# A nanobody against phosphoribosylanthranilate isomerase, substitution by substitution

The starting design is a nanobody (VHH) that sits against helices and neighbouring loops of phosphoribosylanthranilate isomerase from Reichenbachiella. All structures and binding outcomes described here come from a predictive model, and none has been measured.

Target sequence: MNLKTFVKVGNISNLSDARYCAGFGVNMIGFNLDPSQDNPVALDTAKEIMGWVAGVDLVLEYGDLSLAQIREVQQNIDTGFVQVNSISVAQELTSESKVILKVQIDSMEDLATFKSQADDLPEALAYLLIDCQNESLYLDIDQVVSELELTTQTLKAYDVTADNVLSKPVFYHGISLSGSHEEKPGFKDYDELADILEVLEVED

Starting nanobody: QLQLVESGGGLVQAGGSMRLSCAASRNIIDARVGWHRQAPGKQRELVAKILVEYARYADSVKGRFTISRDNTKNTVYLQMNSLKVEDTAVYYCAAFDAREKERYWGQGTQVTVSS

Predicted structure:
Amino acid sequence: MNLKTFVKVGNISNLSDARYCAGFGVNMIGFNLDPSQDNPVALDTAKEIMGWVAGVDLVLEYGDLSLAQIREVQQNIDTGFVQVNSISVAQELTSESKVILKVQIDSMEDLATFKSQADDLPEALAYLLIDCQNESLYLDIDQVVSELELTTQTLKAYDVTADNVLSKPVFYHGISLSGSHEEKPGFKDYDELADILEVLEVED
Amino acid sequence: QLQLVESGGGLVQAGGSMRLSCAASRNIIDARVGWHRQAPGKQRELVAKILVEYARYADSVKGRFTISRDNTKNTVYLQMNSLKVEDTAVYYCAAFDAREKERYWGQGTQVTVSS
Repeated sequence: MNLKTFVKVGNISNLSDARYCAGFGVNMIGFNLDPSQDNPVALDTAKEIMGWVAGVDLVLEYGDLSLAQIREVQQNIDTGFVQVNSISVAQELTSESKVILKVQIDSMEDLATFKSQADDLPEALAYLLIDCQNESLYLDIDQVVSELELTTQTLKAYDVTADNVLSKPVFYHGISLSGSHEEKPGFKDYDELADILEVLEVED
Repeated sequence: QLQLVESGGGLVQAGGSMRLSCAASRNIIDARVGWHRQAPGKQRELVAKILVEYARYADSVKGRFTISRDNTKNTVYLQMNSLKVEDTAVYYCAAFDAREKERYWGQGTQVTVSS
């Protein structure tokens, strides 16, 4: 392992970000194919980018797309990993691909729902990815994940900074980050992503 | 195997400039490349690194040194301006090849800054 923890970087939409992540030695990069989610990329663009990177697992991130829409895409490209937002869609796909289930927890109701659904997670699920945009829930989510003692490899996609990544609780297998965005044409600012990845570098 | 050869070192007066080159034996367009230096009696330290188009620098050299690459020549450069006596060191090029997941080092080039 080239980094101190497992790292996935999702929402990759351009070649520079993909090559940066692969060159840094992250474990996975993901491409969002759902236009209703952040940083969507056209399938043909994702395929082109994938042809230029090596040494990293490739994930097609389908968001809230239907099973039928996902299977249509999968007929044309199979990276080996898919990411979906629905347990029922995940259950249908685990016999076909390695599946990452993304769970968004932004309310106490979402957290309660997740806790009640933990026994229903597909046995063959490759990873569980937990995200949260509500800072007031961060500790509550950590507590629930700790108490559930999940056997599924779980990725933390919330409350990850250069200052706290080395103290990540051991019940998380790794982290998930998002790709950077350009503020100006031709200018790229990788500062936040680079700060986290540099803290995770394994020194010679 | 990737081989790295540094060149361009030598003697320079304080306040002067010097450009180091690191020539790679093959394509390094996807490699993470860095310059390190080791002064006598000191530990080797990172000076600058570049991955794709993103460069980062040690605080001691920010604003004075610039790392760049020419992928058509498989070469990475370190432009050193406003040189100080404390910049005196052996400068090493290092590359991490993501395809092989291995790190490679050059033999080093001496930079001596006189007052």

Residues are numbered sequentially along each chain, not by an antibody scheme. At the centre of the interface, Leu51, Val52 and Tyr54 of the binder's CDR2 loop gather around target Tyr20, with Leu51 also covering target Gly23 and Phe24. Binder Arg32, Lys49 and Arg56 face an acidic stretch of the target made of Asp191, Asp195, Glu198 and Glu201. In CDR1, Ile29 and Asp30 meet target Arg19, while CDR3 reaches target Asn2, Gly23 and Asp204.

## CDR2 and the target helices

What happens when the CDR2 substitutions E53Q and R56Y replace charged side chains with neutral ones?

Result: The pair is predicted to be very damaging. Binder Glu53 only grazes target Ser16, whereas Arg56 forms salt bridges with target Asp191, Asp195 and Glu198. The model cannot place the mutant reliably. Losing the arginine is the likelier cause, though the substitutions are not separated here.

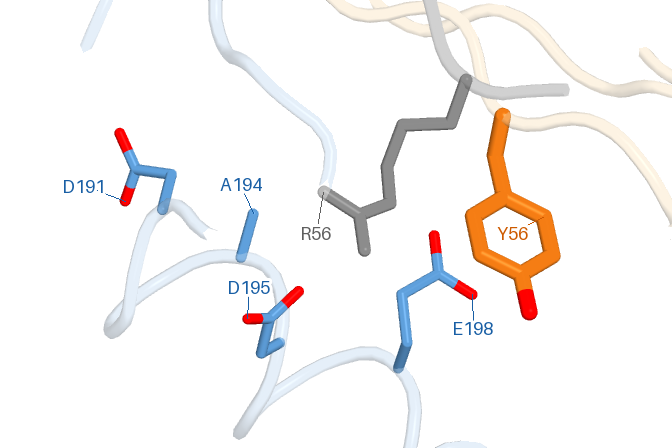
R56Y beside target Asp191, Ala194, Asp195 and Glu198, with the old side chain in gray, the new one in orange and target residues in blue. Each close-up shows one of several predicted models, with close polar atoms joined by dashes; only those that persist from model to model count as bonds in the text.

How does L51N, a polar side chain of similar size, fare in CDR2?

Result: It is a large predicted loss. Binder Leu51 lies against target Tyr20, Gly23 and Phe24, and with asparagine no dependable binding mode emerges. An amide probably pays too much for shedding water on this mostly nonpolar patch.

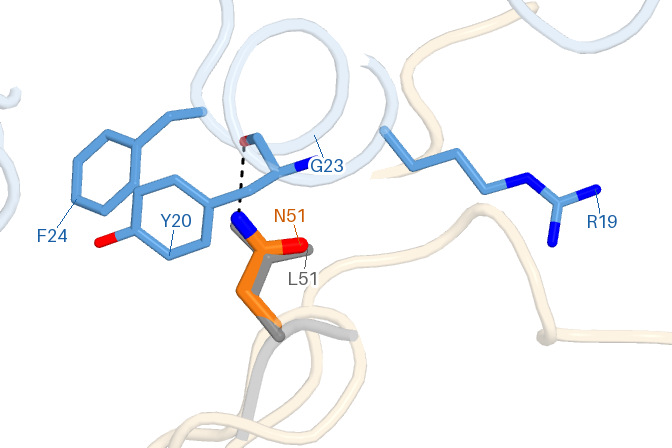
L51N with target Arg19, Tyr20, Gly23 and Phe24.

What about R56K, which exchanges one positive side chain for another?

Result: This is expected to hurt. Binder Lys56 keeps the salt bridge to target Glu198 and touches Tyr190, but the bridges to Asp191 and Asp195 disappear. Binder Tyr54 also loses its hydrogen bond to target Asp191. Arginine's broad guanidinium group seems to fit here in a way that charge alone cannot reproduce.

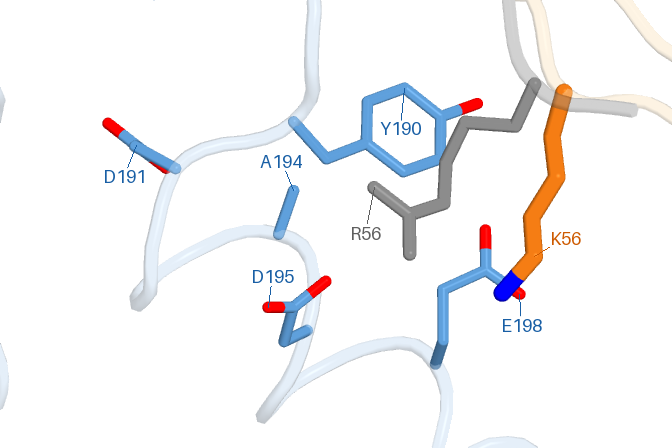
R56K among target Tyr190, Asp191, Ala194, Asp195 and Glu198.

What do L51I and Y54D do together?

Result: By the model, this mutant is far less likely to bind. In the running best, Leu51 covers the nonpolar patch, and Tyr54 rests on target Tyr20, Tyr190 and Ala194 while hydrogen bonding to Asp191. The mutant has no trustworthy placement. Aspartate may be repelled by target Asp191, and isoleucine branches closer to the backbone than leucine, so either could be responsible.

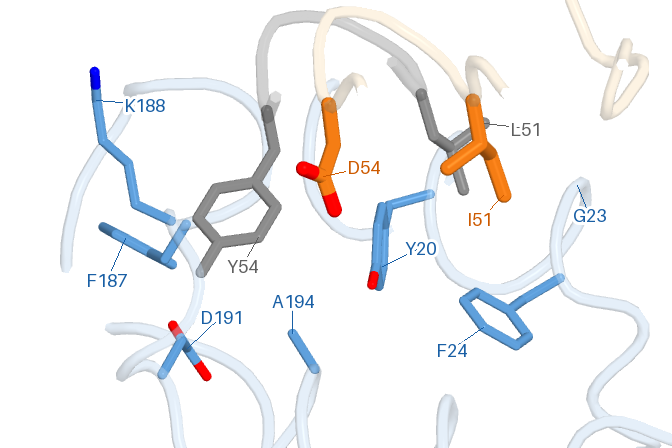
Y54D and L51I near target Tyr20, Gly23, Phe24, Asp191 and Ala194.

## CDR1 and its CDR2 neighbours

What follows from I29E, which adds a negative charge to CDR1?

Result: The substitution is predicted to be tolerated, with no clear gain, and the starting design remains the running best. Binder Ile29 leans on target Arg19 and makes a backbone hydrogen bond to it. Glu29 still leans there but trades the hydrogen bond for a salt bridge, apparently an even exchange.

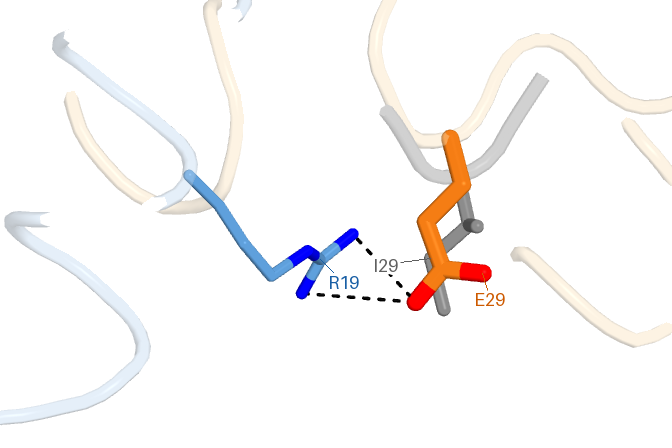
I29E next to target Arg19.

How does the design respond when R56G removes a CDR2 side chain altogether?

Result: The predicted loss is large. Glycine can supply neither the salt bridges of binder Arg56 nor its packing against target Ala194 and Glu198, and the model finds no convincing complex. Extra backbone flexibility may add to the cost. The milder loss with lysine suggests that a long, positive side chain does part of arginine's job.

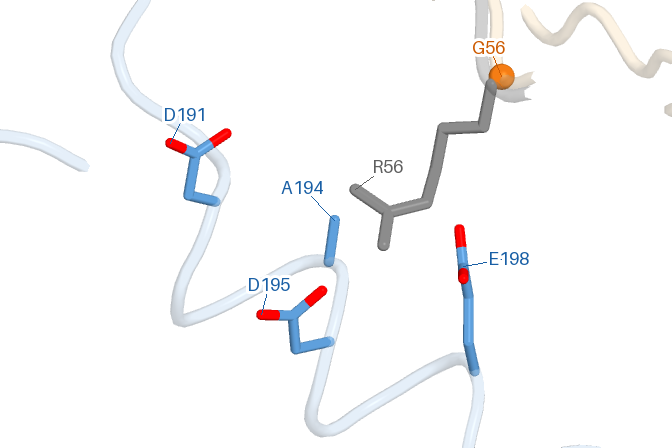
R56G opposite target Asp191, Ala194, Asp195 and Glu198.

What if R32V puts a short, nonpolar residue into CDR1?

Result: It is expected to hurt. Binder Arg32 lies on target Phe24 and pairs with target Glu201, while the mutant's position is uncertain. Valine has no polar group and is probably too short to reach either partner well.

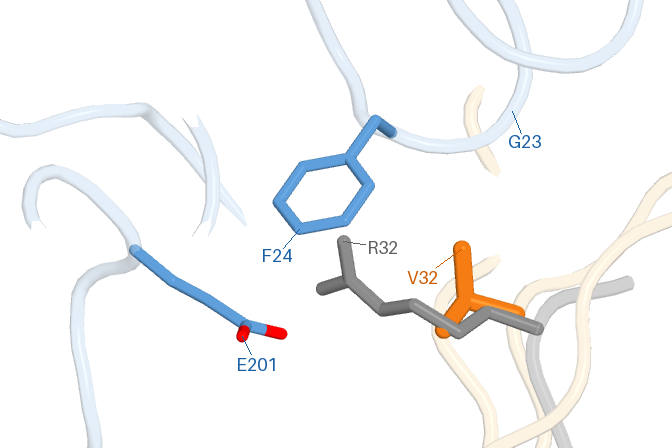
R32V with target Gly23, Phe24 and Glu201.

What is the effect of V52G in CDR2?

Result: This mutant is much less likely to bind, by the model. Binder Val52 nestles against target Arg19 and Tyr20, and without it the nanobody settles into no clear orientation. Glycine presumably leaves a gap against the helix and may loosen the loop beside binder Leu51.

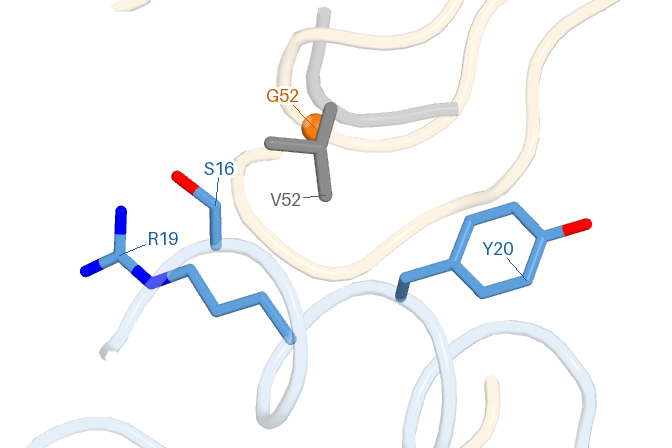
V52G beside target Ser16, Arg19 and Tyr20.

How do A31L and V33M, which enlarge nonpolar side chains in CDR1, fare together?

Result: The pair is predicted to be advantageous, and both substitutions are carried forward in the running best. Neither position touches the target steadily, before or after, and binder Tyr54 loses its contact with target Ala194, so the contacts do not explain the gain. Better packing within the nanobody is possible, but neither substitution can be credited alone.

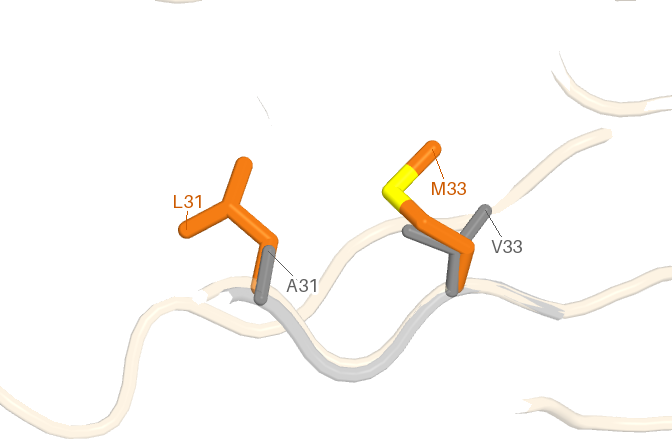
A31L and V33M, with no target residue near enough to be drawn.

What comes of combining R32Y in CDR1 with F96V in CDR3?

Result: The combination is a predicted loss. Binder Tyr32 keeps contact with target Phe24 and adds Met1, but lacks the salt bridge to Glu201. Binder Val96 also reaches target Met1, whereas Phe96 has no steady partner in the running best, and binder Tyr54 gains a hydrogen bond to target Asp17. New contacts do not guarantee a better design, and the cost could lie with either substitution.

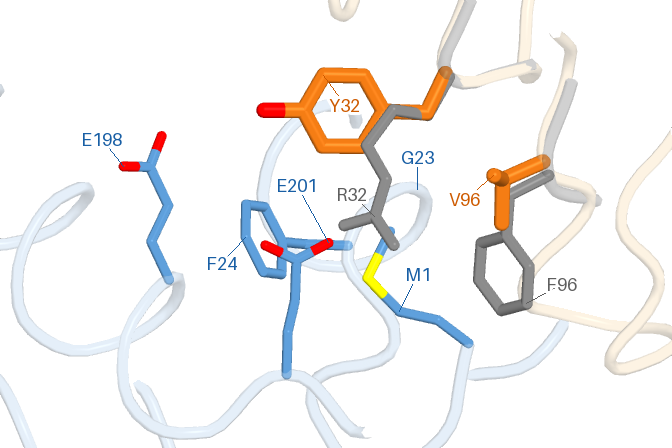
R32Y and F96V with target Met1, Gly23, Phe24, Glu198 and Glu201.

## Around target Tyr20

What does L51S, a small polar residue in CDR2, do to the running best?

Result: It is predicted to be severely damaging. Serine offers little to replace leucine's contact with target Tyr20, Gly23 and Phe24, and the mutant cannot be positioned with confidence. As with asparagine, the likely lesson is that this patch needs a hydrophobic partner.

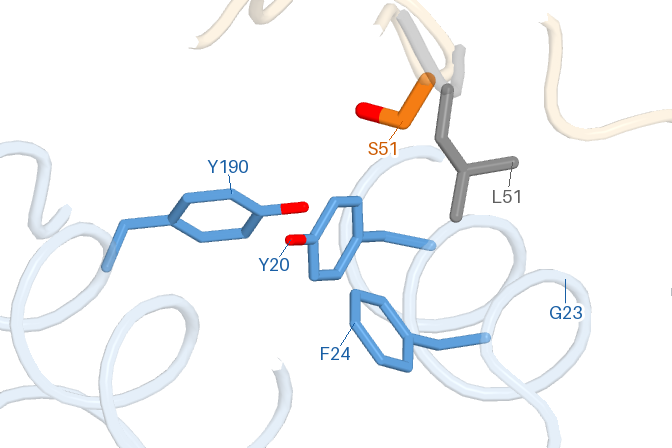
L51S, laid onto the earlier design's pose, with target Tyr20, Gly23, Phe24 and Tyr190.

And what of L51F in CDR2 together with K101T in CDR3?

Result: The model makes this mutant less likely to bind. Binder Phe51 touches the same target residues as leucine, but the nanobody shifts. Its Arg56 stops packing against target Glu198, and its Tyr54 gains a hydrogen bond to target Asp17. Binder Lys101 rests on target Asn2, whereas Thr101 only brushes Asp204. The bulkier ring may drive the shift, although this mutant cannot establish that.

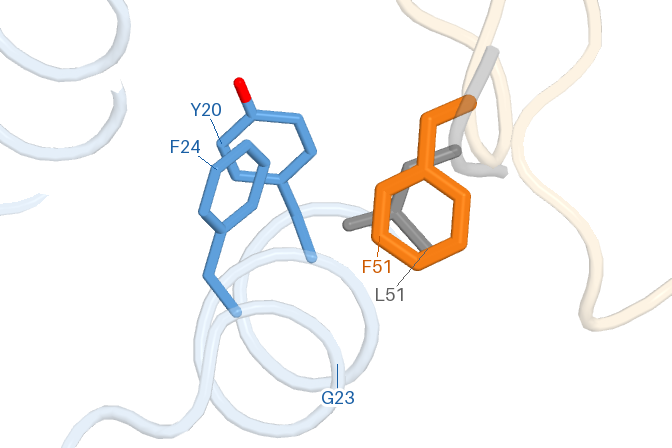
L51F against target Tyr20, Gly23 and Phe24.

What happens when Y54R replaces a CDR2 ring with a positive side chain?

Result: This is expected to help, and Y54R joins the running best. Binder Tyr54 lies against target Tyr20 and Tyr190. Arg54 keeps the Tyr20 contact and forms salt bridges with target Asp17 and Asp191, despite approaching the like charge of target Lys188. Elsewhere, binder Arg56 gives up its bridges to target Asp191 and Glu198, and binder Ala98 gains a backbone hydrogen bond to target Asn2. Arginine plausibly suits the site because it can lie along a ring while its tip reaches nearby acids.

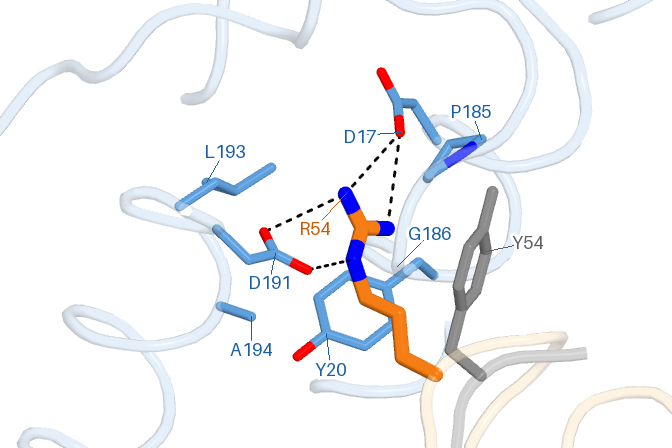
Y54R near target Asp17, Tyr20, Asp191 and Ala194.

## CDR3 and the target's chain ends

How does CDR3 take A98P and K101D together?

Result: The pair is predicted to be damaging. Binder Pro98 touches target Gly23 but lacks the backbone hydrogen bond that Ala98 makes to Asn2. Binder Asp101 loses lysine's contacts with target Met1 and Asn2 and sits near the like charge of Asp204. Binder Arg99 also comes away from target Ala54 and Gly55. Both proline's rigid backbone and charge repulsion are possible causes.

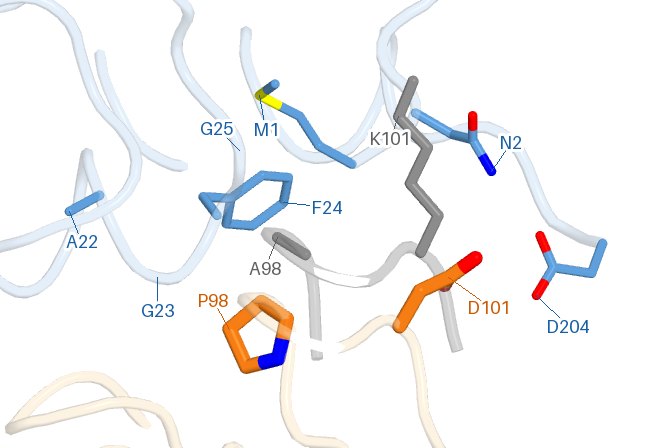
A98P and K101D with target Met1, Asn2, Gly23 and Asp204.

What does K101D do by itself?

Result: The prediction is essentially unchanged, and the substitution is not kept. Binder Asp101 has no steady target partner, so lysine's contacts with target Met1 and Asn2 appear dispensable. This points to proline, alone or in combination with the aspartate, as the source of the preceding loss.

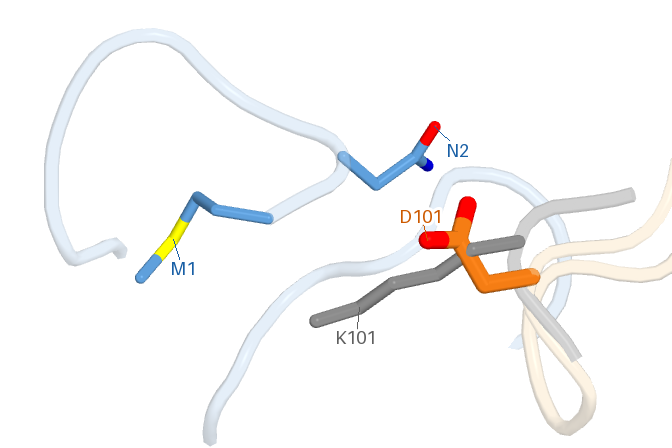
K101D beside target Met1 and Asn2.

## Around target Phe24

How does L51F fare as a single substitution?

Result: It is a predicted loss. Binder Phe51 still covers target Tyr20, Gly23 and Phe24, but contacts change around it. Binder Lys49 loses its salt bridge to target Glu201 and binder Ile29 stops packing against target Arg19, although binder Arg56 regains its bridge to target Glu198. The site seems to select for leucine's size and shape as well as its hydrophobicity.

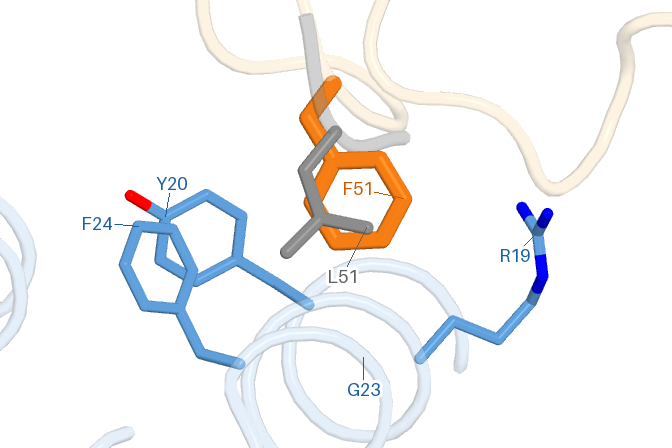
L51F with target Tyr20, Gly23 and Phe24.

What does R32F, a nonpolar ring in CDR1, bring?

Result: It is expected to hurt badly. In the running best, Arg32 lies against target Glu201 and forms a salt bridge with it. Phe32 contacts target Phe24 instead. A wholly nonpolar ring may be a poor neighbour for the glutamate left behind.

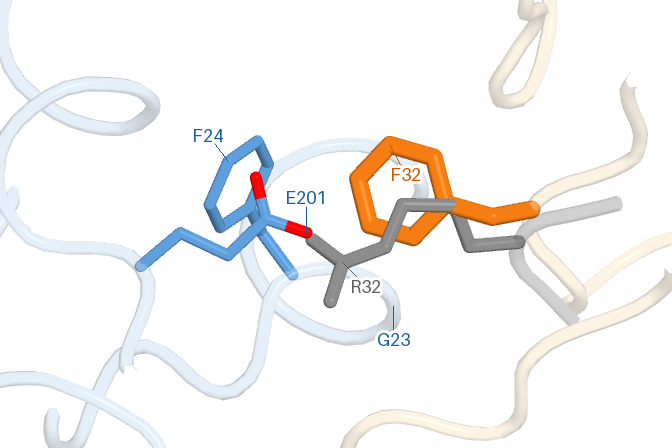
R32F near target Gly23, Phe24 and Glu201.

What does R32H, a smaller and polar ring, bring to the same position?

Result: The mutant is more likely to bind, by the model, and becomes the running best. Binder His32 also exchanges the Glu201 salt bridge for contact with target Phe24, so that bridge is not essential. Binder Ala98 gains contact with target Gly23, while binder Ile29 and Arg54 stop packing against target Arg19 and Asp191, respectively. The contacts alone do not explain why histidine and phenylalanine differ so much. A compact, polar ring may fit better between an aromatic residue and an acid.

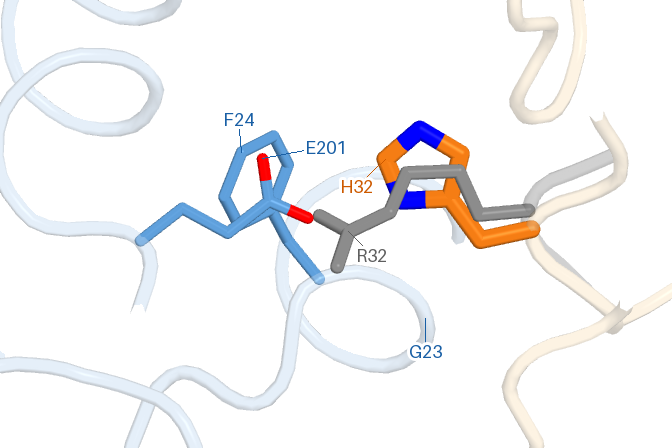
R32H near target Gly23, Phe24 and Glu201.

## The whole interface

The best design overall carries A31L, R32H, V33M and Y54R. By the model it is far more likely to bind than the starting design, and its interface is predicted with confidence.

Final nanobody: QLQLVESGGGLVQAGGSMRLSCAASRNIIDLHMGWHRQAPGKQRELVAKILVERARYADSVKGRFTISRDNTKNTVYLQMNSLKVEDTAVYYCAAFDAREKERYWGQGTQVTVSS

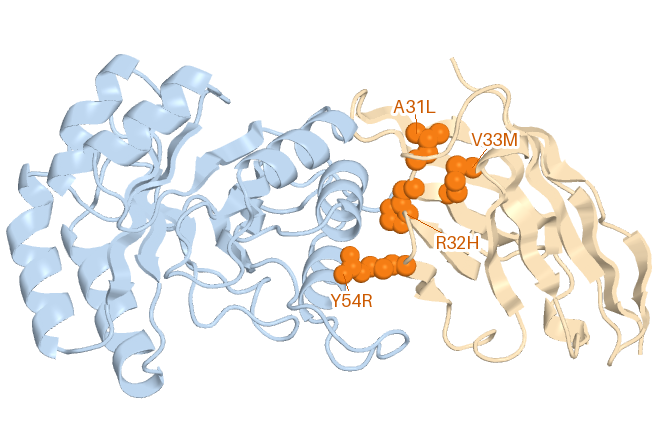
The final complex, with the target in pale blue, the binder in pale orange and the side chains changed by A31L, R32H, V33M and Y54R as orange spheres.

What does this target want from a binder?

The predictions favor a closely fitted hydrophobic centre, with binder Leu51 on target Tyr20, Gly23 and Phe24, and binder Val52 on target Arg19 and Tyr20. Around it they favor long, positive side chains facing the target's acids. In the final design, binder Arg54 pairs with target Asp17 while resting on Tyr20, and binder Arg56 lies against target Glu198. At binder position 32, beside target Phe24, histidine is preferred, followed by arginine. Binder Leu31 and Met33 are favored as a pair, without any steady target contact.

Salt bridges also link binder Asp30 to target Arg19, binder Lys49 to target Glu198 and Glu201, and binder Arg103 to target Asp204, though no mutant tests their worth. Binder positions 29 and 101 each tolerate an acidic residue.

On the binder, the predictions argue against polar residues or phenylalanine at position 51, glycine at 52, glycine or lysine at 56, and valine or phenylalanine at 32. Proline at 98 is probably unfavorable too, while tyrosine at 32 or 56, isoleucine at 51 and aspartate at 54 are suspect but appear only alongside other substitutions.